The target was Valyl-tRNA synthetase modifier, or possibly one domain of it, with the sequence: MQCLTHVMKLVAVLSTLLYLSNPLAASLVVDENYCNGVALIAHATAEARQRKTPILQWEENLRSLKGYGVKNKDNVLYNVLPAAIKEVHVVYSRRQSPRDAYVTSFKTCMDNNYGKAVVVK

The starting design was a 65-residue minibinder: MTINEIIDEFFDSFEDDDPKLEKFKEKIKEKIEKKGLAKRKVPPSQINMVKQKIAIMLAKVMEEQ

Folding the sequences together gives this model.
Amino acid sequence: MQCLTHVMKLVAVLSTLLYLSNPLAASLVVDENYCNGVALIAHATAEARQRKTPILQWEENLRSLKGYGVKNKDNVLYNVLPAAIKEVHVVYSRRQSPRDAYVTSFKTCMDNNYGKAVVVK
Amino acid sequence: MTINEIIDEFFDSFEDDDPKLEKFKEKIKEKIEKKGLAKRKVPPSQINMVKQKIAIMLAKVMEEQ
């Protein structure tokens, strides 16, 4: 009796964990690789500012990448773009060096978003 | 996977058939070939990083038009 009850509880816990780990919409858990991806784009954004690329042109280039659409099973590559696009204005207005943009973006992402889910459409 | 194969997979993941994407893909492959990197194999753990770098190269190539 006690063995059967423990097995049923274990199956229920495993089923719940599997269910929670298989979200209804495609999603990604923010990890170090995600934050590095956001930071790499922040680095590239600071380089674009140094090249004197107009901010609106750079922002539109990033939005064009996001706007091309991706096949659902490979959306992980593009879930960093919304976060990175939000940083373009800050990187440009603060005139961050590429290294400072990378370090600040990575640290902010790791401090604020690590372990959270990002919904990918 | 080689870097060349990752470039192919990156561009195949787009649902859009914008003809400019093929021109951008060719430019990116040319830059990679000139650096001698096209046949370099990438560990599975680094493939997402390489795809992020390809996306950055794409944004930069758009700027150069």
């Amino acid at each position: 009796m006690q063995c059967l009850t423990h097995v049923m509880k274990l199956v229920a816990v495993l089923s719940t964990l599997l269910y929670l780990s298989n979200p209804l919409a495609a999603s990604l858990v923010v990890d170090e690789n995600y934050c590095n991806g956001v930071a790499l784009i922040a680095h590239a954004t600071a380089e674009a500012r140094q090249r004197k690329t107009p901010i609106l042109q750079w922002e539109e280039n990033l939005r064009s990448l996001k706007g091309y659409g991706v096949k659902n099973k490979d959306n992980v590559l593009y879930n960093v773009l919304p976060a990175a696009i939000k940083e373009v204005h800050v990187v440009y207005s603060r005139r961050q060096s590429p290294r400072d943009a990378y370090v600040t973006s990575f640290k902010t992402c790791m401090d604020n978003n690590y372990g959270k889910a990002v919904v990918v459409k | 996977m080689t870097i060349n194969e990752i470039i192919d997979e990156f561009f195949d993941s787009f649902e859009d058939d914008d003809p400019k994407l093929e021109k951008f893909k060719e430019k990116i492959k040319e830059k990679i070939e000139k650096k001698g990197l096209a046949k370099r194999k990438v560990p599975p753990s680094q493939i997402n990083m390489v795809k992020q770098k390809i996306a950055i190269m794409l944004a930069k190539v758009m700027e150069e038009q």

The site was largely helical. Target residues L40, I41, W58, L65, Y68, V76, L77 and V80 formed a hydrophobic surface, accompanied by a charged R51 and a loop running through G69, V70 and K71. The binder laid its third helix against the target's helices, while the end of its first helix and the following loop met the target's Y68 to K71. All structures and binding outcomes described here came from computation rather than experiment.

It seemed that E to Q at position 63, placed in the starting design, was unfavorable to predicted binding. The glutamate, in the third helix, had formed a salt bridge with target R51 and a hydrogen bond to target T53. Glutamine kept the hydrogen bond but lost the bridge, suggesting that the charge mattered.

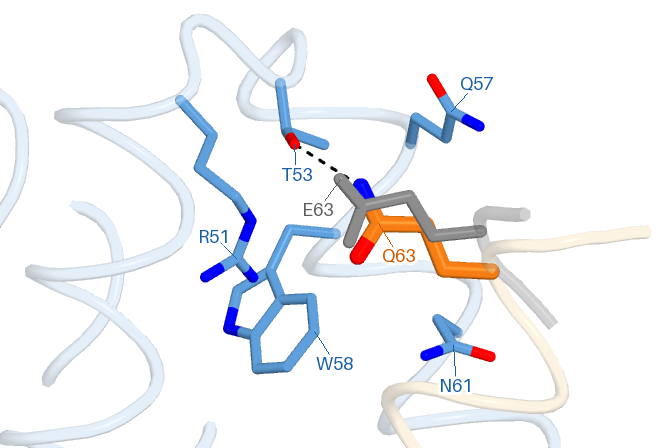
E to Q at position 63 near target R51, T53 and W58, with the old side chain gray, the new one orange and target residues blue. Only one of the repeated predictions is pictured each time, with dashes for its possible hydrogen bonds; the description keeps to bonds found in a majority of the models.

The variant with E to A at position 63 was expected to bind less tightly than the running best, still the starting design. Alanine touched target W58 but gave up both R51 and T53. A new salt bridge between binder K60 and target E47 apparently did not compensate.

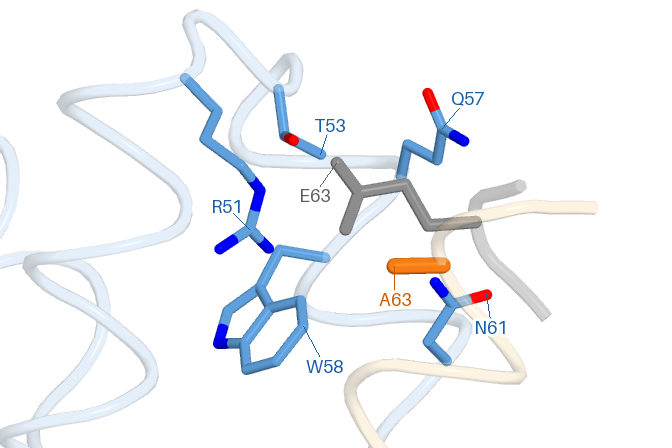
E to A at position 63, with target R51, T53 and W58.

The binder with N to D at position 48 was predicted to outbind the running best, and replaced it. This third-helix residue grazed target V76 before the edit, and N33 as well afterwards, while binder D18 lost its hydrogen bond to target Y68. These contacts did not explain the gain.

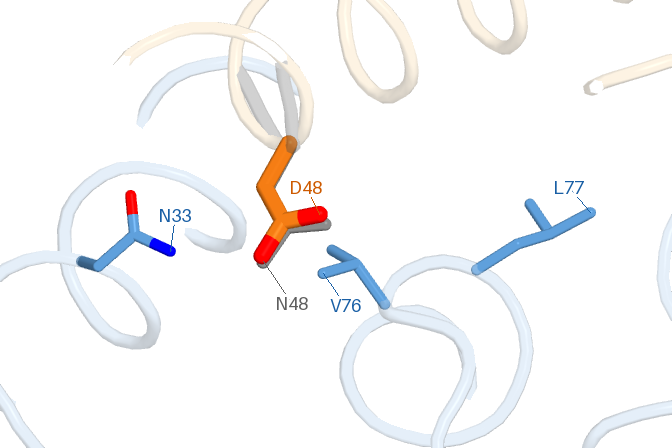
N to D at position 48, with target N33, V76 and L77.

I judged F to V at position 14 a loser for predicted binding. Either loop residue rested against target Y68, but with valine, binder D12 lost its backbone hydrogen bond to target K71. The larger ring may have helped to position the neighboring backbone.

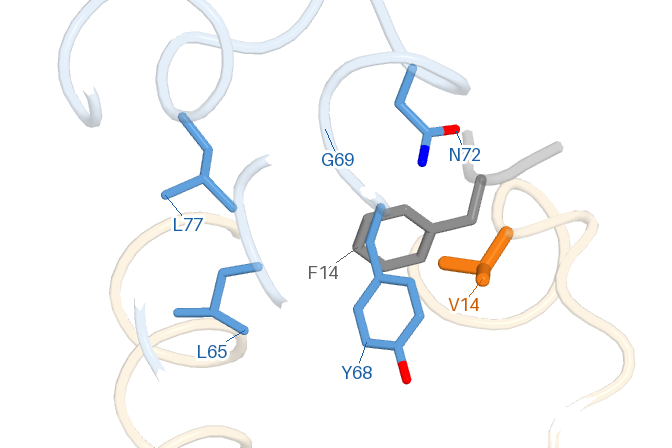
F to V at position 14, with target L65, Y68 and L77.

Placed in the running best, E to W at position 15 appeared unfavorable to modelled binding. Tryptophan still lay against target V70 and K71, but left G69, and its backbone hydrogen bond moved from G69 to target Y68. The bulky ring perhaps disturbed the pairing of the two loops.

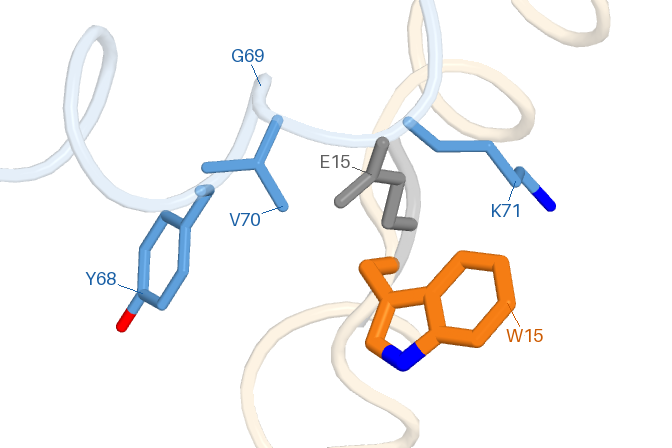
E to W at position 15, with target Y68, G69, V70 and K71.

The variant with E to K at position 63 was expected to bind far less tightly than the running best. It could not be placed reliably on the target, so its contacts were unknown. Repulsion was a plausible cause, since a positive side chain had replaced the acidic partner of target R51.

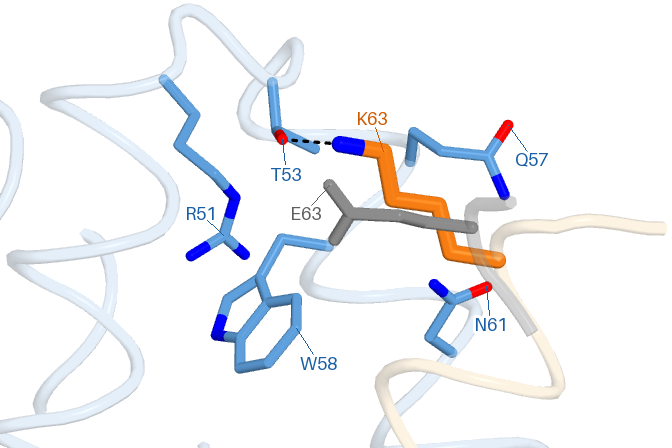
E to K at position 63, with target R51, T53 and W58.

The binder with Q to T at position 52 outbound the running best in the prediction, and the edit was carried forward alongside D48. In the third helix, glutamine had packed only against target G37, whereas threonine also reached L40 and I41. Its branched, methyl-bearing side chain probably suited this nonpolar patch better.

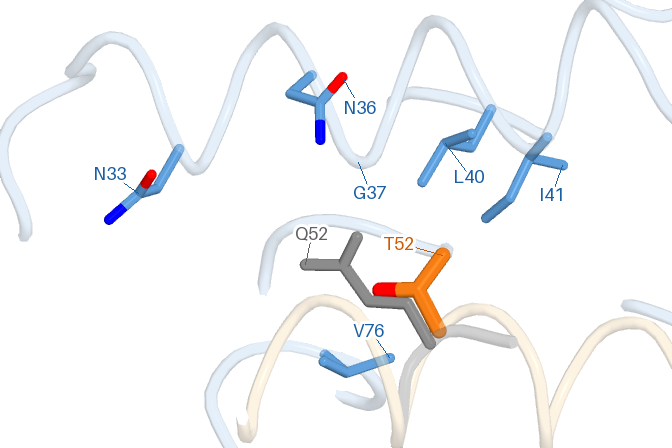
Q to T at position 52, with target G37, L40 and I41.

I called D to W at position 16 neutral for predicted binding, and it was not kept. Both loop residues leaned on target Y68 and made a backbone hydrogen bond with it, an interaction that apparently depended little on the side chain.

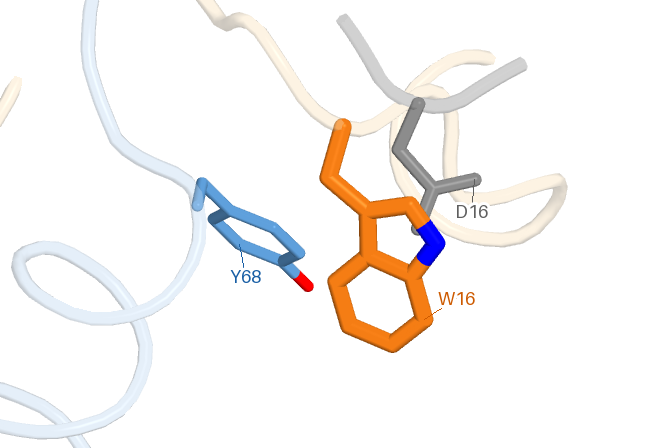
D to W at position 16, with target Y68.

It seemed that K to Y at position 60 was strongly unfavorable to computed binding. The third-helix lysine had lain against target R51 despite their like charges. Tyrosine removed that repulsion, kept the contact, touched target W58 and hydrogen-bonded to target E47, so the contacts left the large loss unexplained.

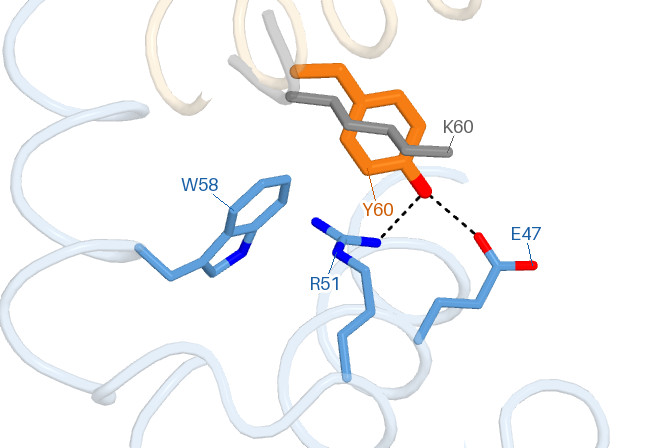
K to Y at position 60, with target E47, R51 and W58.

The variant combining D to N at position 48, T to I at position 52 and L to F at position 58 was expected to bind more tightly, and became the running best. Binder I52 kept target G37, L40 and I41 and extended to V76, L77 and V80. Binder F58, on the same helix, added target Y68 to the existing contact with L65. The restored N48 stayed on target V76 without the aspartate's hydrogen bond to N75, which now bonded to binder S13. Fuller hydrophobic packing was a likely reason, although no single edit could be credited.

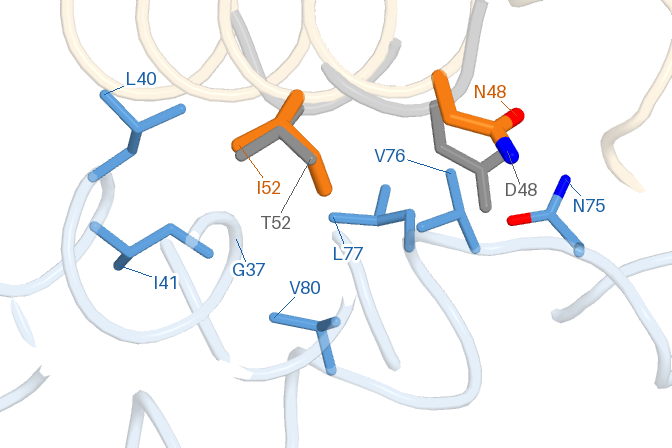
T to I at position 52 and D to N at position 48, with target L40, I41, N75, V76, L77 and V80.

The binder with I to L at position 52, A to L at position 59 and K to E at position 60 was predicted to underperform the running best. Binder L52 retained only target G37 and L77, although binder L59 spread from target W58 onto L62 and L65. Binder E60 left target R51 and sat near the like-charged E47. Poorer packing or repulsion may have contributed, but the effects were not separable.

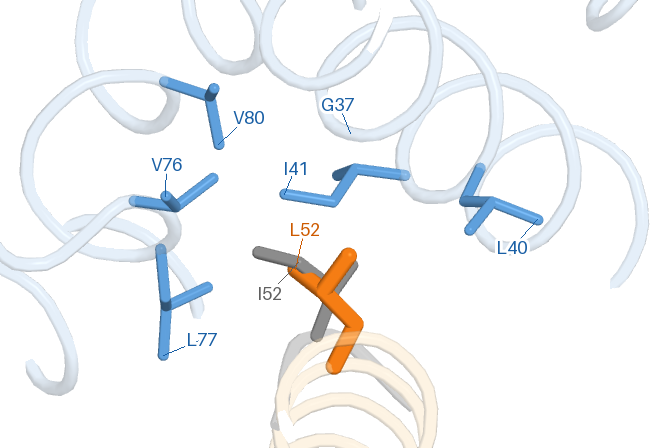
I to L at position 52, with target G37, L40, I41 and L77.

I counted F to D at position 14 a heavy loser for modelled binding. Aspartate lost target Y68 and found no stable partner, while the backbone hydrogen bonds from binder S13 and E15 to target K71 and G69 disappeared. As with valine, removing the aromatic ring seemed to loosen the surrounding loop.

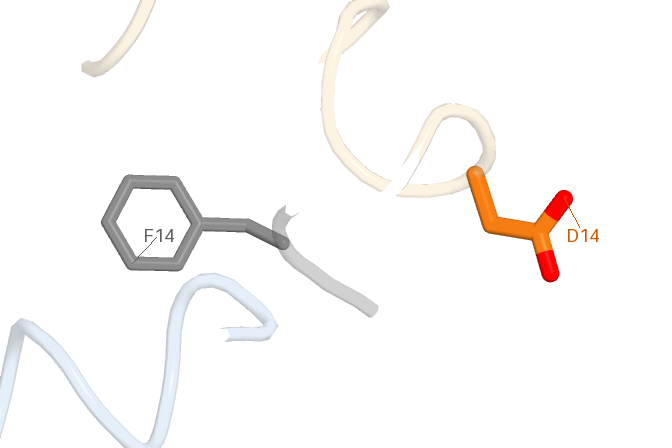
F to D at position 14, with the previous binder superimposed on the new pose.

In the running best, I to Y at position 56 appeared highly unfavorable to predicted binding. Isoleucine, in the third helix, had fitted against target L40, I41 and A44. Tyrosine kept only A44, and binder I52 lost target L77, suggesting that the ring was too large for the space.

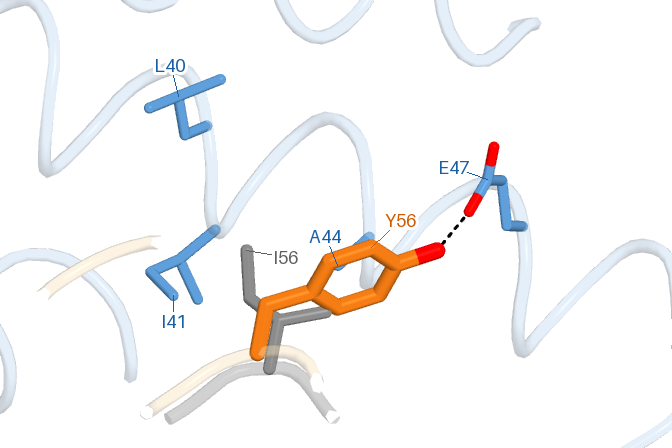
I to Y at position 56, with target L40, I41, A44 and E47.

The variant with I to A at position 52, F to L at position 58 and K to E at position 60 was expected to bind much more weakly than the running best. Alanine merely brushed target L40 where isoleucine had covered a broad patch, and binder L58 lost target Y68. Binder E60 formed a salt bridge with target R51 but lay near the acidic E47. The lost packing plausibly dominated, though no edit was tested alone.

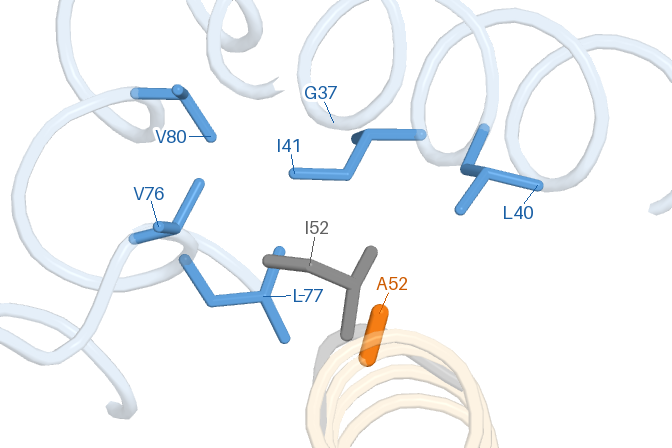
I to A at position 52, with target L40, I41, V76, L77 and V80.

The binder with F to Y at position 24 roughly matched the running best in computed binding and was not retained. Both rings, on the second helix, only skimmed target Y68, so the added hydroxyl probably had little to influence.

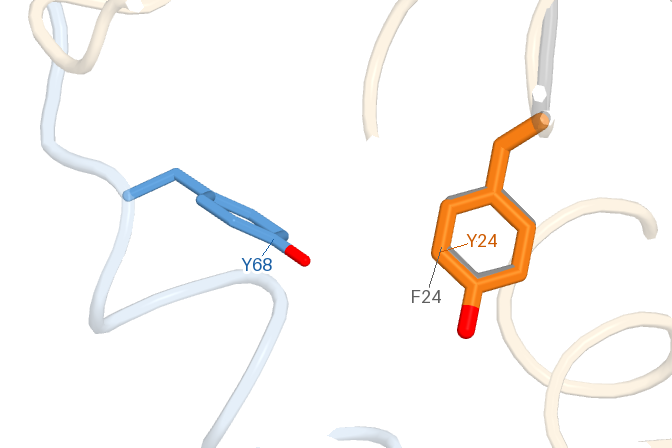
F to Y at position 24, with target Y68.

I rated M to H at position 62 a loser by a wide margin for predicted binding. Methionine had stretched from the third helix across target N61, S64 and L65, whereas histidine touched only N61. A rigid, polar ring presumably could not follow this surface as the flexible chain had.

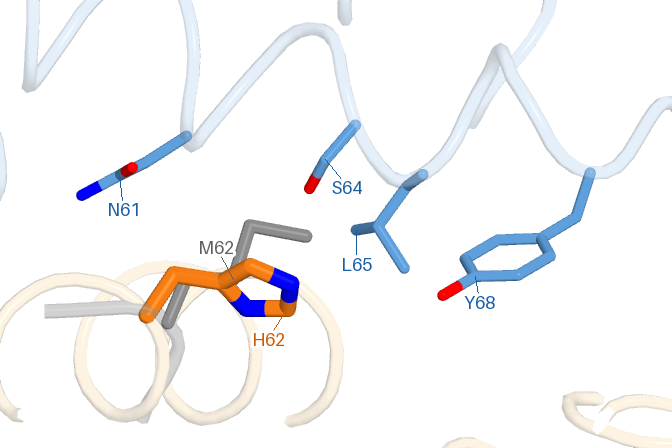
M to H at position 62, with target N61, S64, L65 and Y68.

Together, S to Y at position 13, N to I at position 48 and E to Q at position 63 seemed severely unfavorable to modelled binding. The original residues had engaged target K71 and N75, V76, and the region around R51, respectively. No dependable arrangement of the new complex emerged, so blame could not be apportioned, although the edit at position 63 had already fared poorly alone.

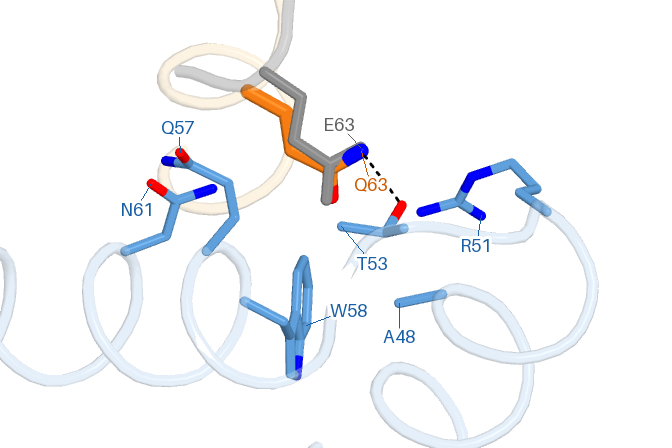
E to Q at position 63, with target R51, T53 and W58.

The best design overall differed from the start by Q to I at position 52 and L to F at position 58, position 48 having returned to N. It had a confidently modelled interface and was predicted to bind far better than the start. Its sequence was: MTINEIIDEFFDSFEDDDPKLEKFKEKIKEKIEKKGLAKRKVPPSQINMVKIKIAIMFAKVMEEQ

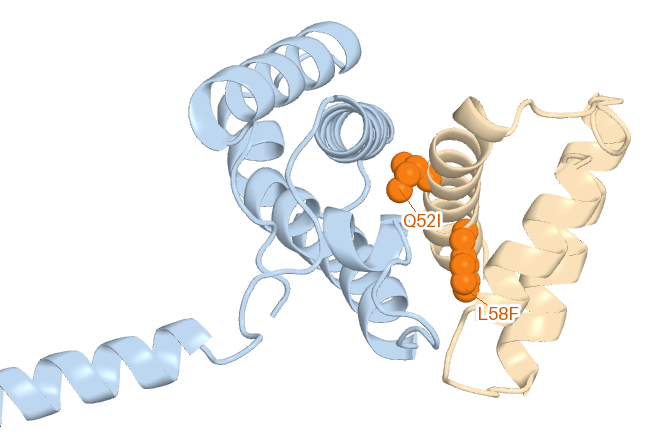
The final complex, with the target pale blue, the binder pale orange and the side chains that differ from the start as orange spheres.

The predictions favored a binder whose third helix carried well-fitted hydrophobic side chains: I52 spanning the target from L40 and I41 to V76, L77 and V80, I56 beside it, F58 against target L65 and Y68, and M62 along target N61, S64 and L65. The support for I52 and F58 came only from combined edits. The same helix fared best with an acidic E63 facing target R51 and with K60 retained. In the binder's loop, the predictions favored an aromatic F14 on target Y68, and backbone pairing of S13 and E15 with target K71 and G69, while positions 16 and 24 tolerated the substitutions tried. They argued against removing or reversing the charge at position 63, putting a small or charged residue at position 14, and introducing the rings tried at positions 15, 56, 60 and 62.